User: The target is a lipid/polyisoprenoid-binding YceI-like domain-containing protein from Domibacillus, possibly just one domain of it: MTKTKWAVDRAHSSIDFAIRHLMVSNVKGTFHAFSAVIEADPANLTTANIAFTVDLESVDTHNKERDAHLLTPDFFDIDKFPQMTFLANNIVETGENKYDMIGEFSLHGVTRSETFAVTYEGAAKDPAGQEKIGFRARGSINRKDYELNFNKPLETGGVLLGDQVNISLDILASKET

The starting design is a 63-residue minibinder: MEKSEEEEREERNERMAELFIRALEQAEERGSDKGIASIIELMKNHFSPEAFERVMERYERRR

Structure prediction before any mutation:
Amino acid sequence: MTKTKWAVDRAHSSIDFAIRHLMVSNVKGTFHAFSAVIEADPANLTTANIAFTVDLESVDTHNKERDAHLLTPDFFDIDKFPQMTFLANNIVETGENKYDMIGEFSLHGVTRSETFAVTYEGAAKDPAGQEKIGFRARGSINRKDYELNFNKPLETGGVLLGDQVNISLDILASKET
Amino acid sequence: MEKSEEEEREERNERMAELFIRALEQAEERGSDKGIASIIELMKNHFSPEAFERVMERYERRR
Repeated sequence: MTKTKWAVDRAHSSIDFAIRHLMVSNVKGTFHAFSAVIEADPANLTTANIAFTVDLESVDTHNKERDAHLLTPDFFDIDKFPQMTFLANNIVETGENKYDMIGEFSLHGVTRSETFAVTYEGAAKDPAGQEKIGFRARGSINRKDYELNFNKPLETGGVLLGDQVNISLDILASKET
Repeated sequence: MEKSEEEEREERNERMAELFIRALEQAEERGSDKGIASIIELMKNHFSPEAFERVMERYERRR
């Protein structure tokens, strides 16, 4: 069974994360550079082949000092582990246009099974006739499970980051020719 | 019709092999030597040595 190949529309797609502060708003970031394998039949997404590869160097938390620190051995250690990856090995339908995407998530030299909740947003053609599909994926990880243990107070008063990292993918993809 | 647990496991293994190969192909297209190395390391952790060699051979044949 041949699956359609879909190319990520980088201008209209994002991979974001948020880490909760105690009693304040989340620390939020974006990864500007990533690629994906998306081979899917929109009529049956449970058979899709999906992988994401994220260049950790592209992290952007709108704080250049923090961004630089995240790349060091204190955190991502990108000289050794330049990428975060997810390879789906099982996709199960949980409702109309909703799926659990289960796969191998790799970060900081640690690989664990993680689940993303996926909503298929639909398909459309743009004005040029290009077929597009959209989906959103949401998941969370515990950064301590990936040996990301750094937690330096950001200000006087010792506000610390939580362990849970919420990860969001908002993906628009075009049918490949 | 229900698939056996062994059939489902084999399907997941083949799906994973194809995903690794596709990811390698994309990393090669991007010229990402670090990306290629990262994916190969994940393959070594995922597959037995024998399966790893077979999947690498499939990738090399496509190049």

Where does it sit?

Expert: Two binder helices lie across the target's strands. The first covers hydrophobic Val37 and Leu87 and reaches Asn89, while the second meets Pro82, Thr85, Glu104 and Ser106. Structures and binding outcomes alike are computer predictions, not measurements. Each step mutates the incumbent, the best binder so far, and is compared with it.

User: The first step takes arginine 12 to phenylalanine and serine 38 to glutamine. Arg12 rests on target Asn89, and Ser38 grazes target Pro82 and Gln83. What happens?

Expert: Predicted binding is sharply reduced, so the starting design stays. The variant has no reliable placement, leaving no contacts to show which mutation is responsible.

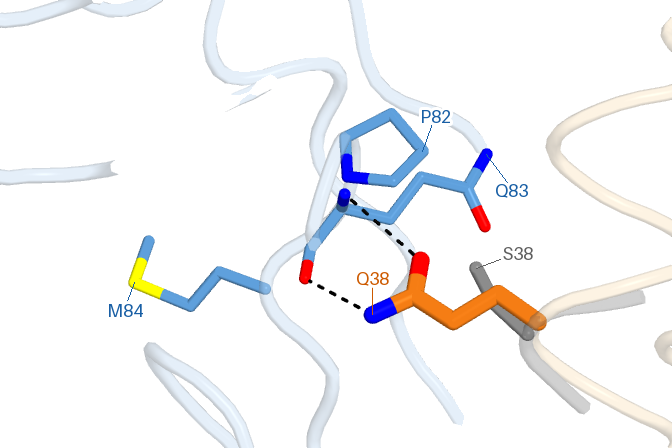
Serine 38 to glutamine near Pro82, Gln83 and Met84, with the old side chain gray, the new one orange and target residues blue. Only one of the repeated predictions is pictured each time, with dashes for its possible hydrogen bonds; the description keeps to bonds found in a majority of the models.

User: What about alanine 23 to methionine with histidine 46 to arginine? Ala23 just brushes target Val37, and His46 hydrogen-bonds to target Glu104.

Expert: Predicted binding is improved, and this becomes the incumbent. Met23 reaches the target's Ala51 and Leu87, while Arg46 lies against Glu104 and forms a salt bridge. Better hydrophobic coverage and charge pairing could both help, apparently outweighing losses that include binder Arg30's salt bridge to target Asp55.

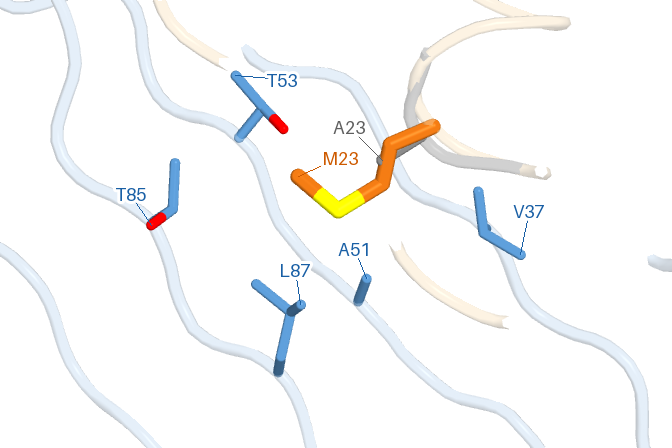
Alanine 23 to methionine among target Val37, Ala51, Thr85 and Leu87.

User: Binder Phe20 leans on target Leu87. How does phenylalanine 20 to threonine fare?

Expert: Predicted binding is essentially unchanged, and the incumbent stands. Thr20 hardly reaches Leu87, so the ring seems dispensable, perhaps because other binder residues also cover that leucine.

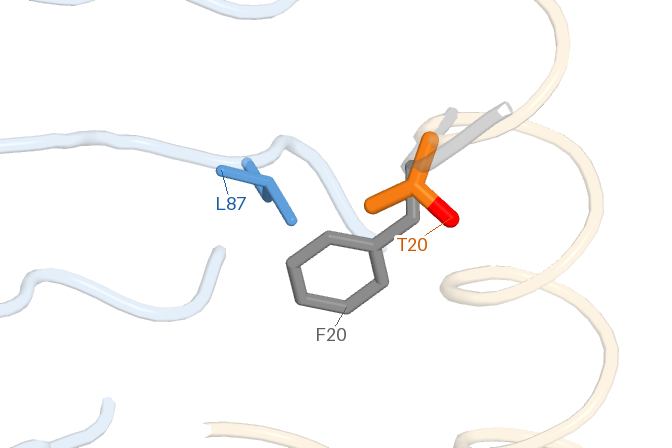
Phenylalanine 20 to threonine beside target Leu87.

User: Next come methionine 16 to tyrosine and leucine 42 to asparagine. Met16 sits against target Leu87, Asn89 and Glu104, and Leu42 against target Thr85.

Expert: The pair scores below the incumbent and is dropped. Tyr16 keeps the same partners, but Asn42 only skims Gln83 and Thr85, and binder Met23 loses Leu87. Thinner nonpolar packing may be the cost, though the two mutations cannot be separated.

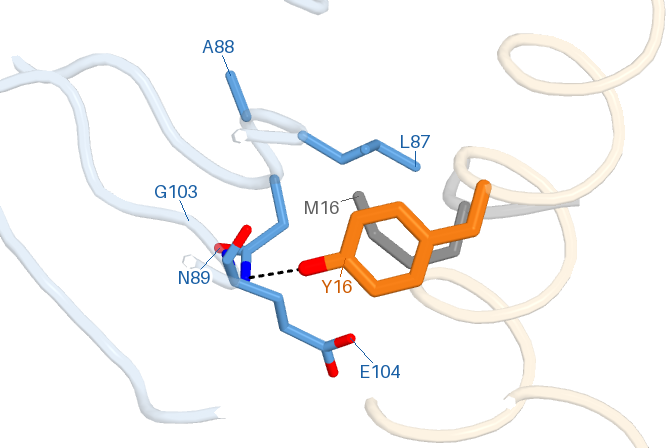
Methionine 16 to tyrosine near target Leu87, Asn89 and Glu104.

User: And methionine 16 to glycine with leucine 19 to valine? Met16 has those same contacts, and Leu19 lies on target Asn49, Ile50 and Leu87.

Expert: This is predicted to impair binding severely and is discarded. Gly16 makes no lasting contact, and Val19 keeps only Asn49. Binder Arg12 and Arg15 also let go of Asn89, and Met23 of Leu87. Shrinking both side chains probably hollows out the interface, and glycine may weaken the helix too.

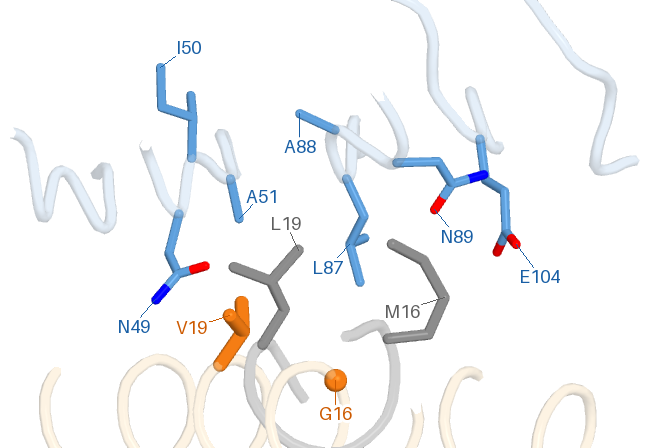
Methionine 16 to glycine and leucine 19 to valine, facing target Asn49, Ile50, Leu87 and Asn89.

User: Suppose we take methionine 16 to phenylalanine and arginine 22 to glutamate. Met16 still meets target Leu87, Asn89 and Glu104. Arg22 touches target Val37 and forms a salt bridge with Glu39, but sits near positive Lys5.

Expert: The variant scores above the incumbent and replaces it. Phe16 keeps methionine's partners and adds Ala88. Glu22 still touches Val37 and now pairs with Lys5, at the price of a like charge near Glu39. Binder Leu19 also regains Val37. Since position 22 trades one attraction and repulsion for another, the ring's broader packing is a plausible explanation, but neither mutation is tested alone.

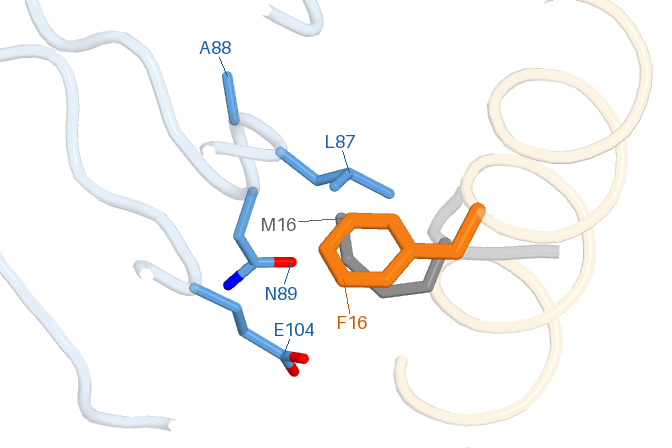
Methionine 16 to phenylalanine against target Leu87, Ala88, Asn89 and Glu104.

User: How about phenylalanine 16 to asparagine with leucine 42 to glutamine? Phe16 spans target Leu87, Ala88, Asn89 and Glu104, and Leu42 rests on target Thr85.

Expert: Predicted binding is greatly reduced, so neither is kept. Gln42 still meets Thr85, but Asn16 holds only Leu87, and binder Arg15 loses a hydrogen bond to Asn89. Polar amides are likely poor substitutes for this nonpolar packing.

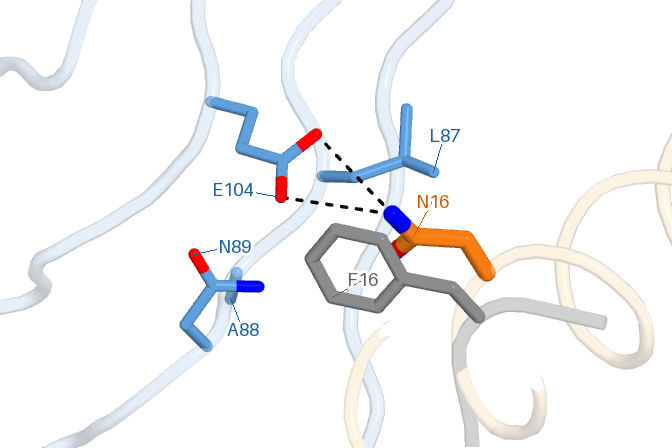
Phenylalanine 16 to asparagine near target Leu87, Ala88, Asn89 and Glu104.

User: Now arginine 12 to glutamine and arginine 30 to glutamine. Arg12 contacts target Asn89, while Arg30 only grazes target Ser35.

Expert: Predicted binding stays about level, and the incumbent remains. Gln12 lies against Asn89 and hydrogen-bonds to it, and Gln30 still just grazes Ser35. Neither positive charge appears essential.

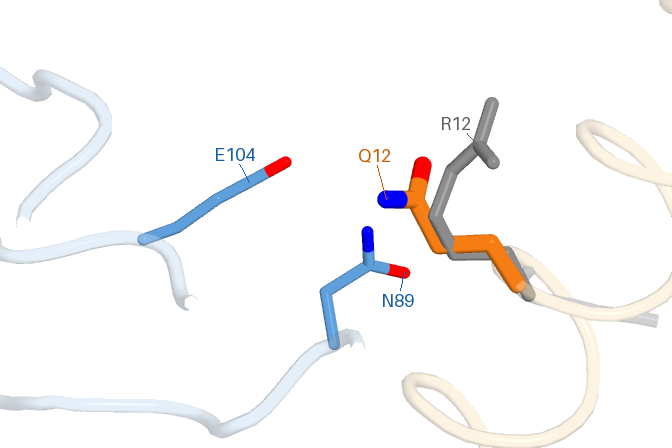
Arginine 12 to glutamine beside target Asn89 and Glu104.

User: What if arginine 12 to glutamine comes with leucine 19 to phenylalanine? Arg12 is on target Asn89, and Leu19 nestles among target Val37, Asn49, Ile50, Ala51 and Leu87.

Expert: That scores far below the incumbent and is set aside. Both new residues keep the old partners, but binder Phe16 loses Ala88, Met23 loses Ala51, and Arg15 loses a hydrogen bond to Asn89. Gln12 is tolerated in the previous step, so suspicion falls on Phe19, whose bulk may push its neighbors away from the target.

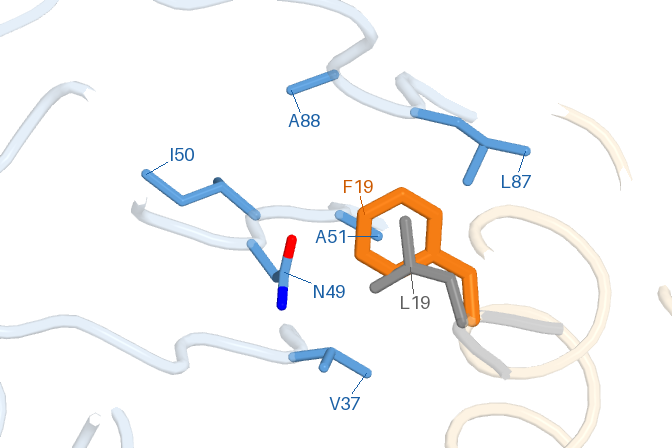
Leucine 19 to phenylalanine among target Val37, Asn49, Ile50, Ala51 and Leu87.

User: Ser32, in the loop between the binder's helices, has no persistent target contact. What does serine 32 to asparagine do?

Expert: It is predicted to improve binding and joins the incumbent. Asn32 hydrogen-bonds to target Asp55, although binder Ser38 loses a hydrogen bond to Gln83. The longer side chain probably lets the amide reach the carboxylate, anchoring the loop.

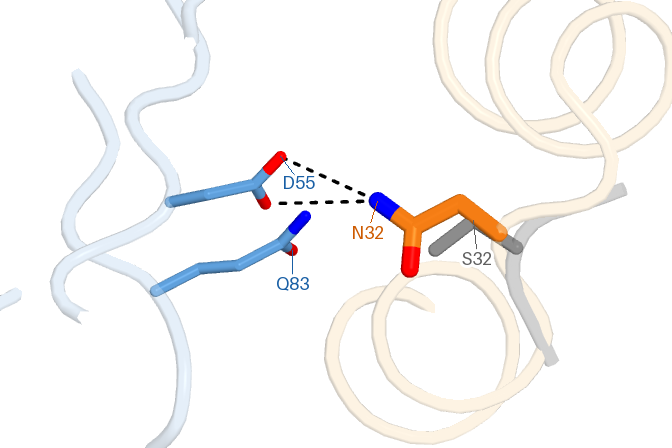
Serine 32 to asparagine near target Asp55 and Gln83.

User: And isoleucine 39 to leucine? Ile39 makes only glancing contact with target Gln83.

Expert: Predicted binding is much the same, so Ile39 stays. Leu39 brushes Gln83 and Thr85, presumably too lightly to matter.

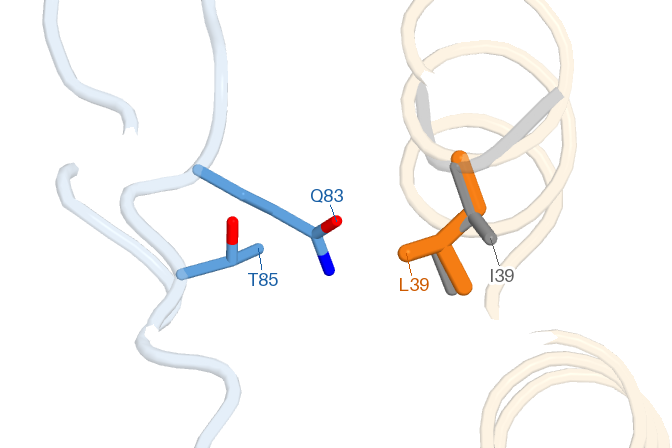
Isoleucine 39 to leucine near target Gln83 and Thr85.

User: Binder Leu42 lies against target Thr85 and Ser106. What comes of leucine 42 to phenylalanine?

Expert: This single mutation is predicted to impair binding heavily and is rejected. No dependable binding arrangement emerges, so contacts cannot explain it. A rigid ring may simply not fit where leucine does.

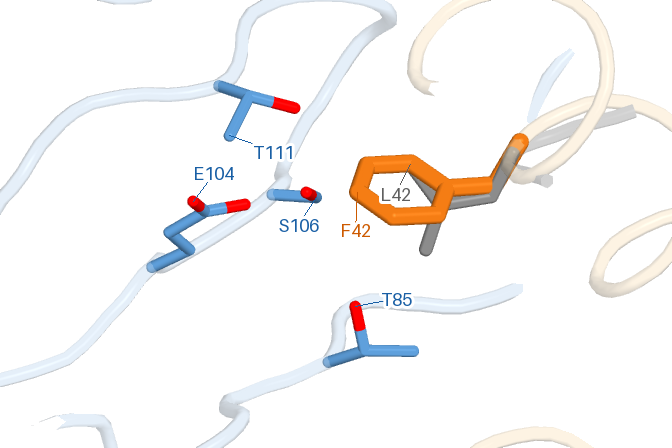
Leucine 42 to phenylalanine, overlaid on the earlier design's pose near target Thr85, Glu104, Ser106 and Thr111.

User: Consider methionine 1 to asparagine with arginine 12 to glutamine. Met1 makes no regular target contact, and Arg12 rests on target Asn89.

Expert: Predicted binding is effectively unchanged, and neither carries forward. Asn1 stays clear of the target, Gln12 keeps Asn89, and binder Ser38 recovers its hydrogen bond to Gln83. Again, glutamine seems an adequate stand-in at position 12.

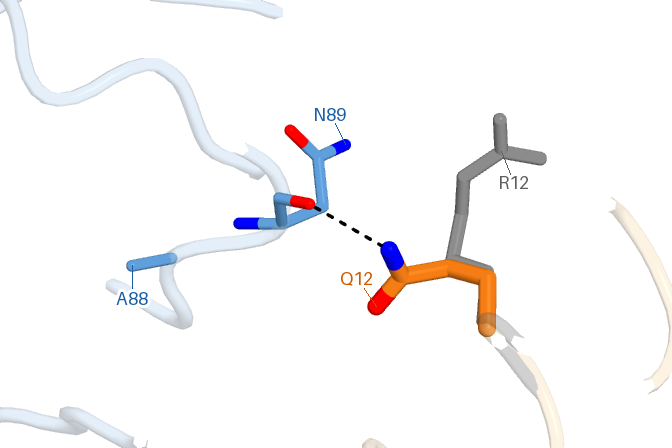
Arginine 12 to glutamine beside target Ala88 and Asn89.

User: What about arginine 15 to tyrosine and glutamate 22 to leucine? Arg15 hydrogen-bonds to target Asn89's backbone and side chain. Glu22 pairs with target Lys5, touches Val37 and lies near Glu39.

Expert: The result scores well below the incumbent, which stays. The variant's position on the target is uncertain. Giving up Arg15's hydrogen bonds, Glu22's salt bridge or both could be responsible.

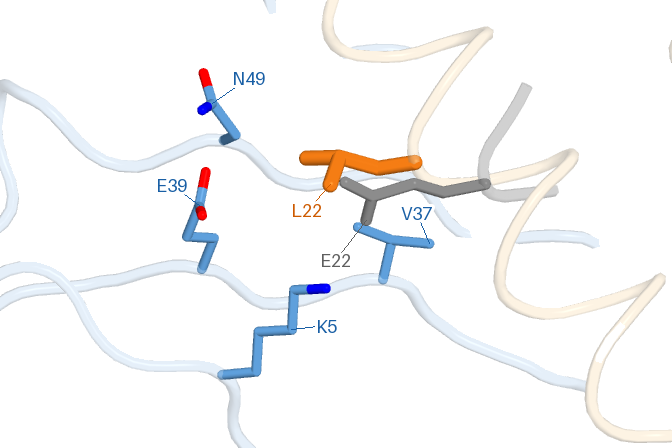
Glutamate 22 to leucine near target Lys5, Val37, Glu39 and Asn49.

User: Then there is arginine 30 to isoleucine with lysine 34 to glutamate. Arg30 is now near the target's like-charged Arg10, and Lys34 skims target Pro82.

Expert: Predicted binding is steeply reduced, with no trustworthy pose, and the pair is dropped. Such slight original contacts do not explain the loss.

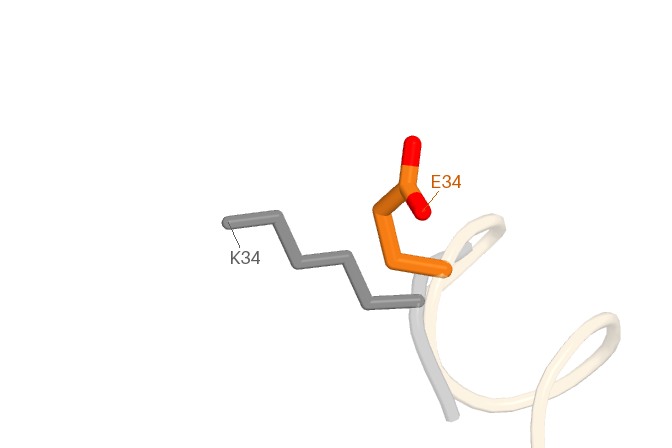
Lysine 34 to glutamate, overlaid on the earlier design's pose, with no target residue near enough to draw.

User: How do leucine 19 to phenylalanine and phenylalanine 20 to histidine fare? Leu19 occupies the target patch of Val37, Asn49, Ile50, Ala51 and Leu87, and Phe20 touches Leu87.

Expert: They score far below the incumbent and are not retained. The binder shifts to another pose, with Phe19 on target Phe81, Pro82, Gln83 and Thr85, and His20 just reaching Gln83. Since position 20 tolerates threonine, this again suggests that a ring fits poorly at 19, although His20 may contribute.

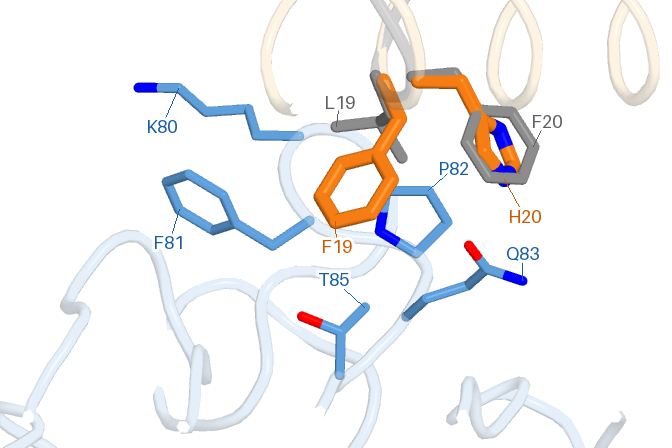
Leucine 19 to phenylalanine and phenylalanine 20 to histidine near target Phe81, Pro82, Gln83 and Thr85, with the old binder overlaid on the new pose.

User: What about phenylalanine 16 to lysine? The ring covers target Leu87, Ala88, Asn89 and Glu104.

Expert: Predicted binding is strongly reduced, so Phe16 stays. Lys16 touches Leu87 and hydrogen-bonds to Asn89 and the Ala88 backbone, but forms no salt bridge with Glu104. Binder Met23 loses Thr85, and Leu42 loses Ser106. The new polar contacts apparently cannot replace broad hydrophobic packing.

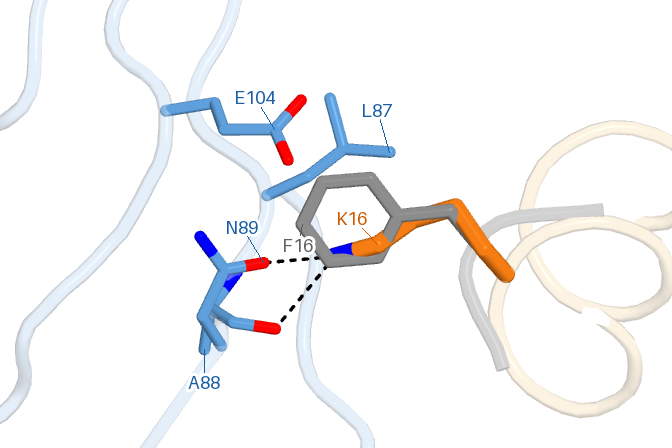
Phenylalanine 16 to lysine near target Leu87, Ala88, Asn89 and Glu104.

User: And lysine 34 to arginine, where Lys34 only brushes target Pro82?

Expert: Predicted binding is about unchanged, and the incumbent holds. Arg34 gains a salt bridge to target Glu57 and a hydrogen bond to the Ile78 backbone. These may add little because water competes for contacts at the interface's edge.

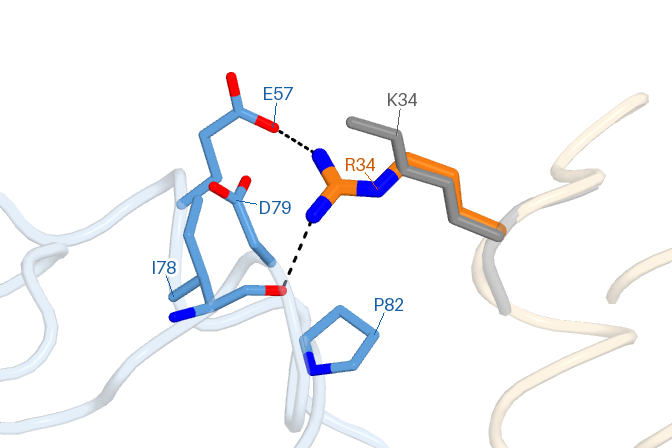
Lysine 34 to arginine near target Glu57, Ile78, Asp79 and Pro82.

User: Which design is best overall?

Expert: The incumbent carrying Phe16, Glu22, Met23, Asn32 and Arg46 scores far above the start, with a confidently predicted interface. Its sequence is: MEKSEEEEREERNERFAELFIEMLEQAEERGNDKGIASIIELMKNRFSPEAFERVMERYERRR

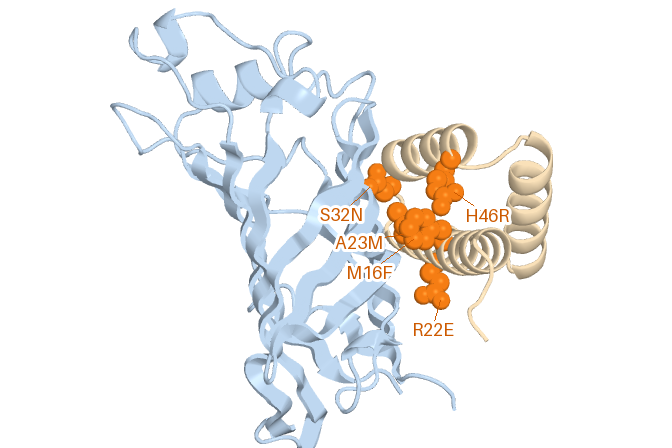
The final complex, with the target pale blue, the binder pale orange and side chains that differ from the start as orange spheres.

User: What does this target want from a binder?

Expert: The predictions favor a well-fitted hydrophobic center over target Val37, Ala51 and Leu87, with phenylalanine at binder position 16, leucine at 19 and methionine at 23. Leucine at 42 extends the packing to target Thr85 and Ser106.

Around that center, they favor matched polar partners: binder Asn32 with target Asp55, Arg46 with Glu104, Glu22 with Lys5 and Arg15 with Asn89. Among these, only Asn32's benefit is isolated. Binder positions 12, 20, 34 and 39 accept some substitutions without predicted gain.

The predictions argue against lysine at 16 and phenylalanine at 42. Paired mutations also warn, less directly, against small or polar residues at 16, amides at 42, and either shrinking or enlarging Leu19.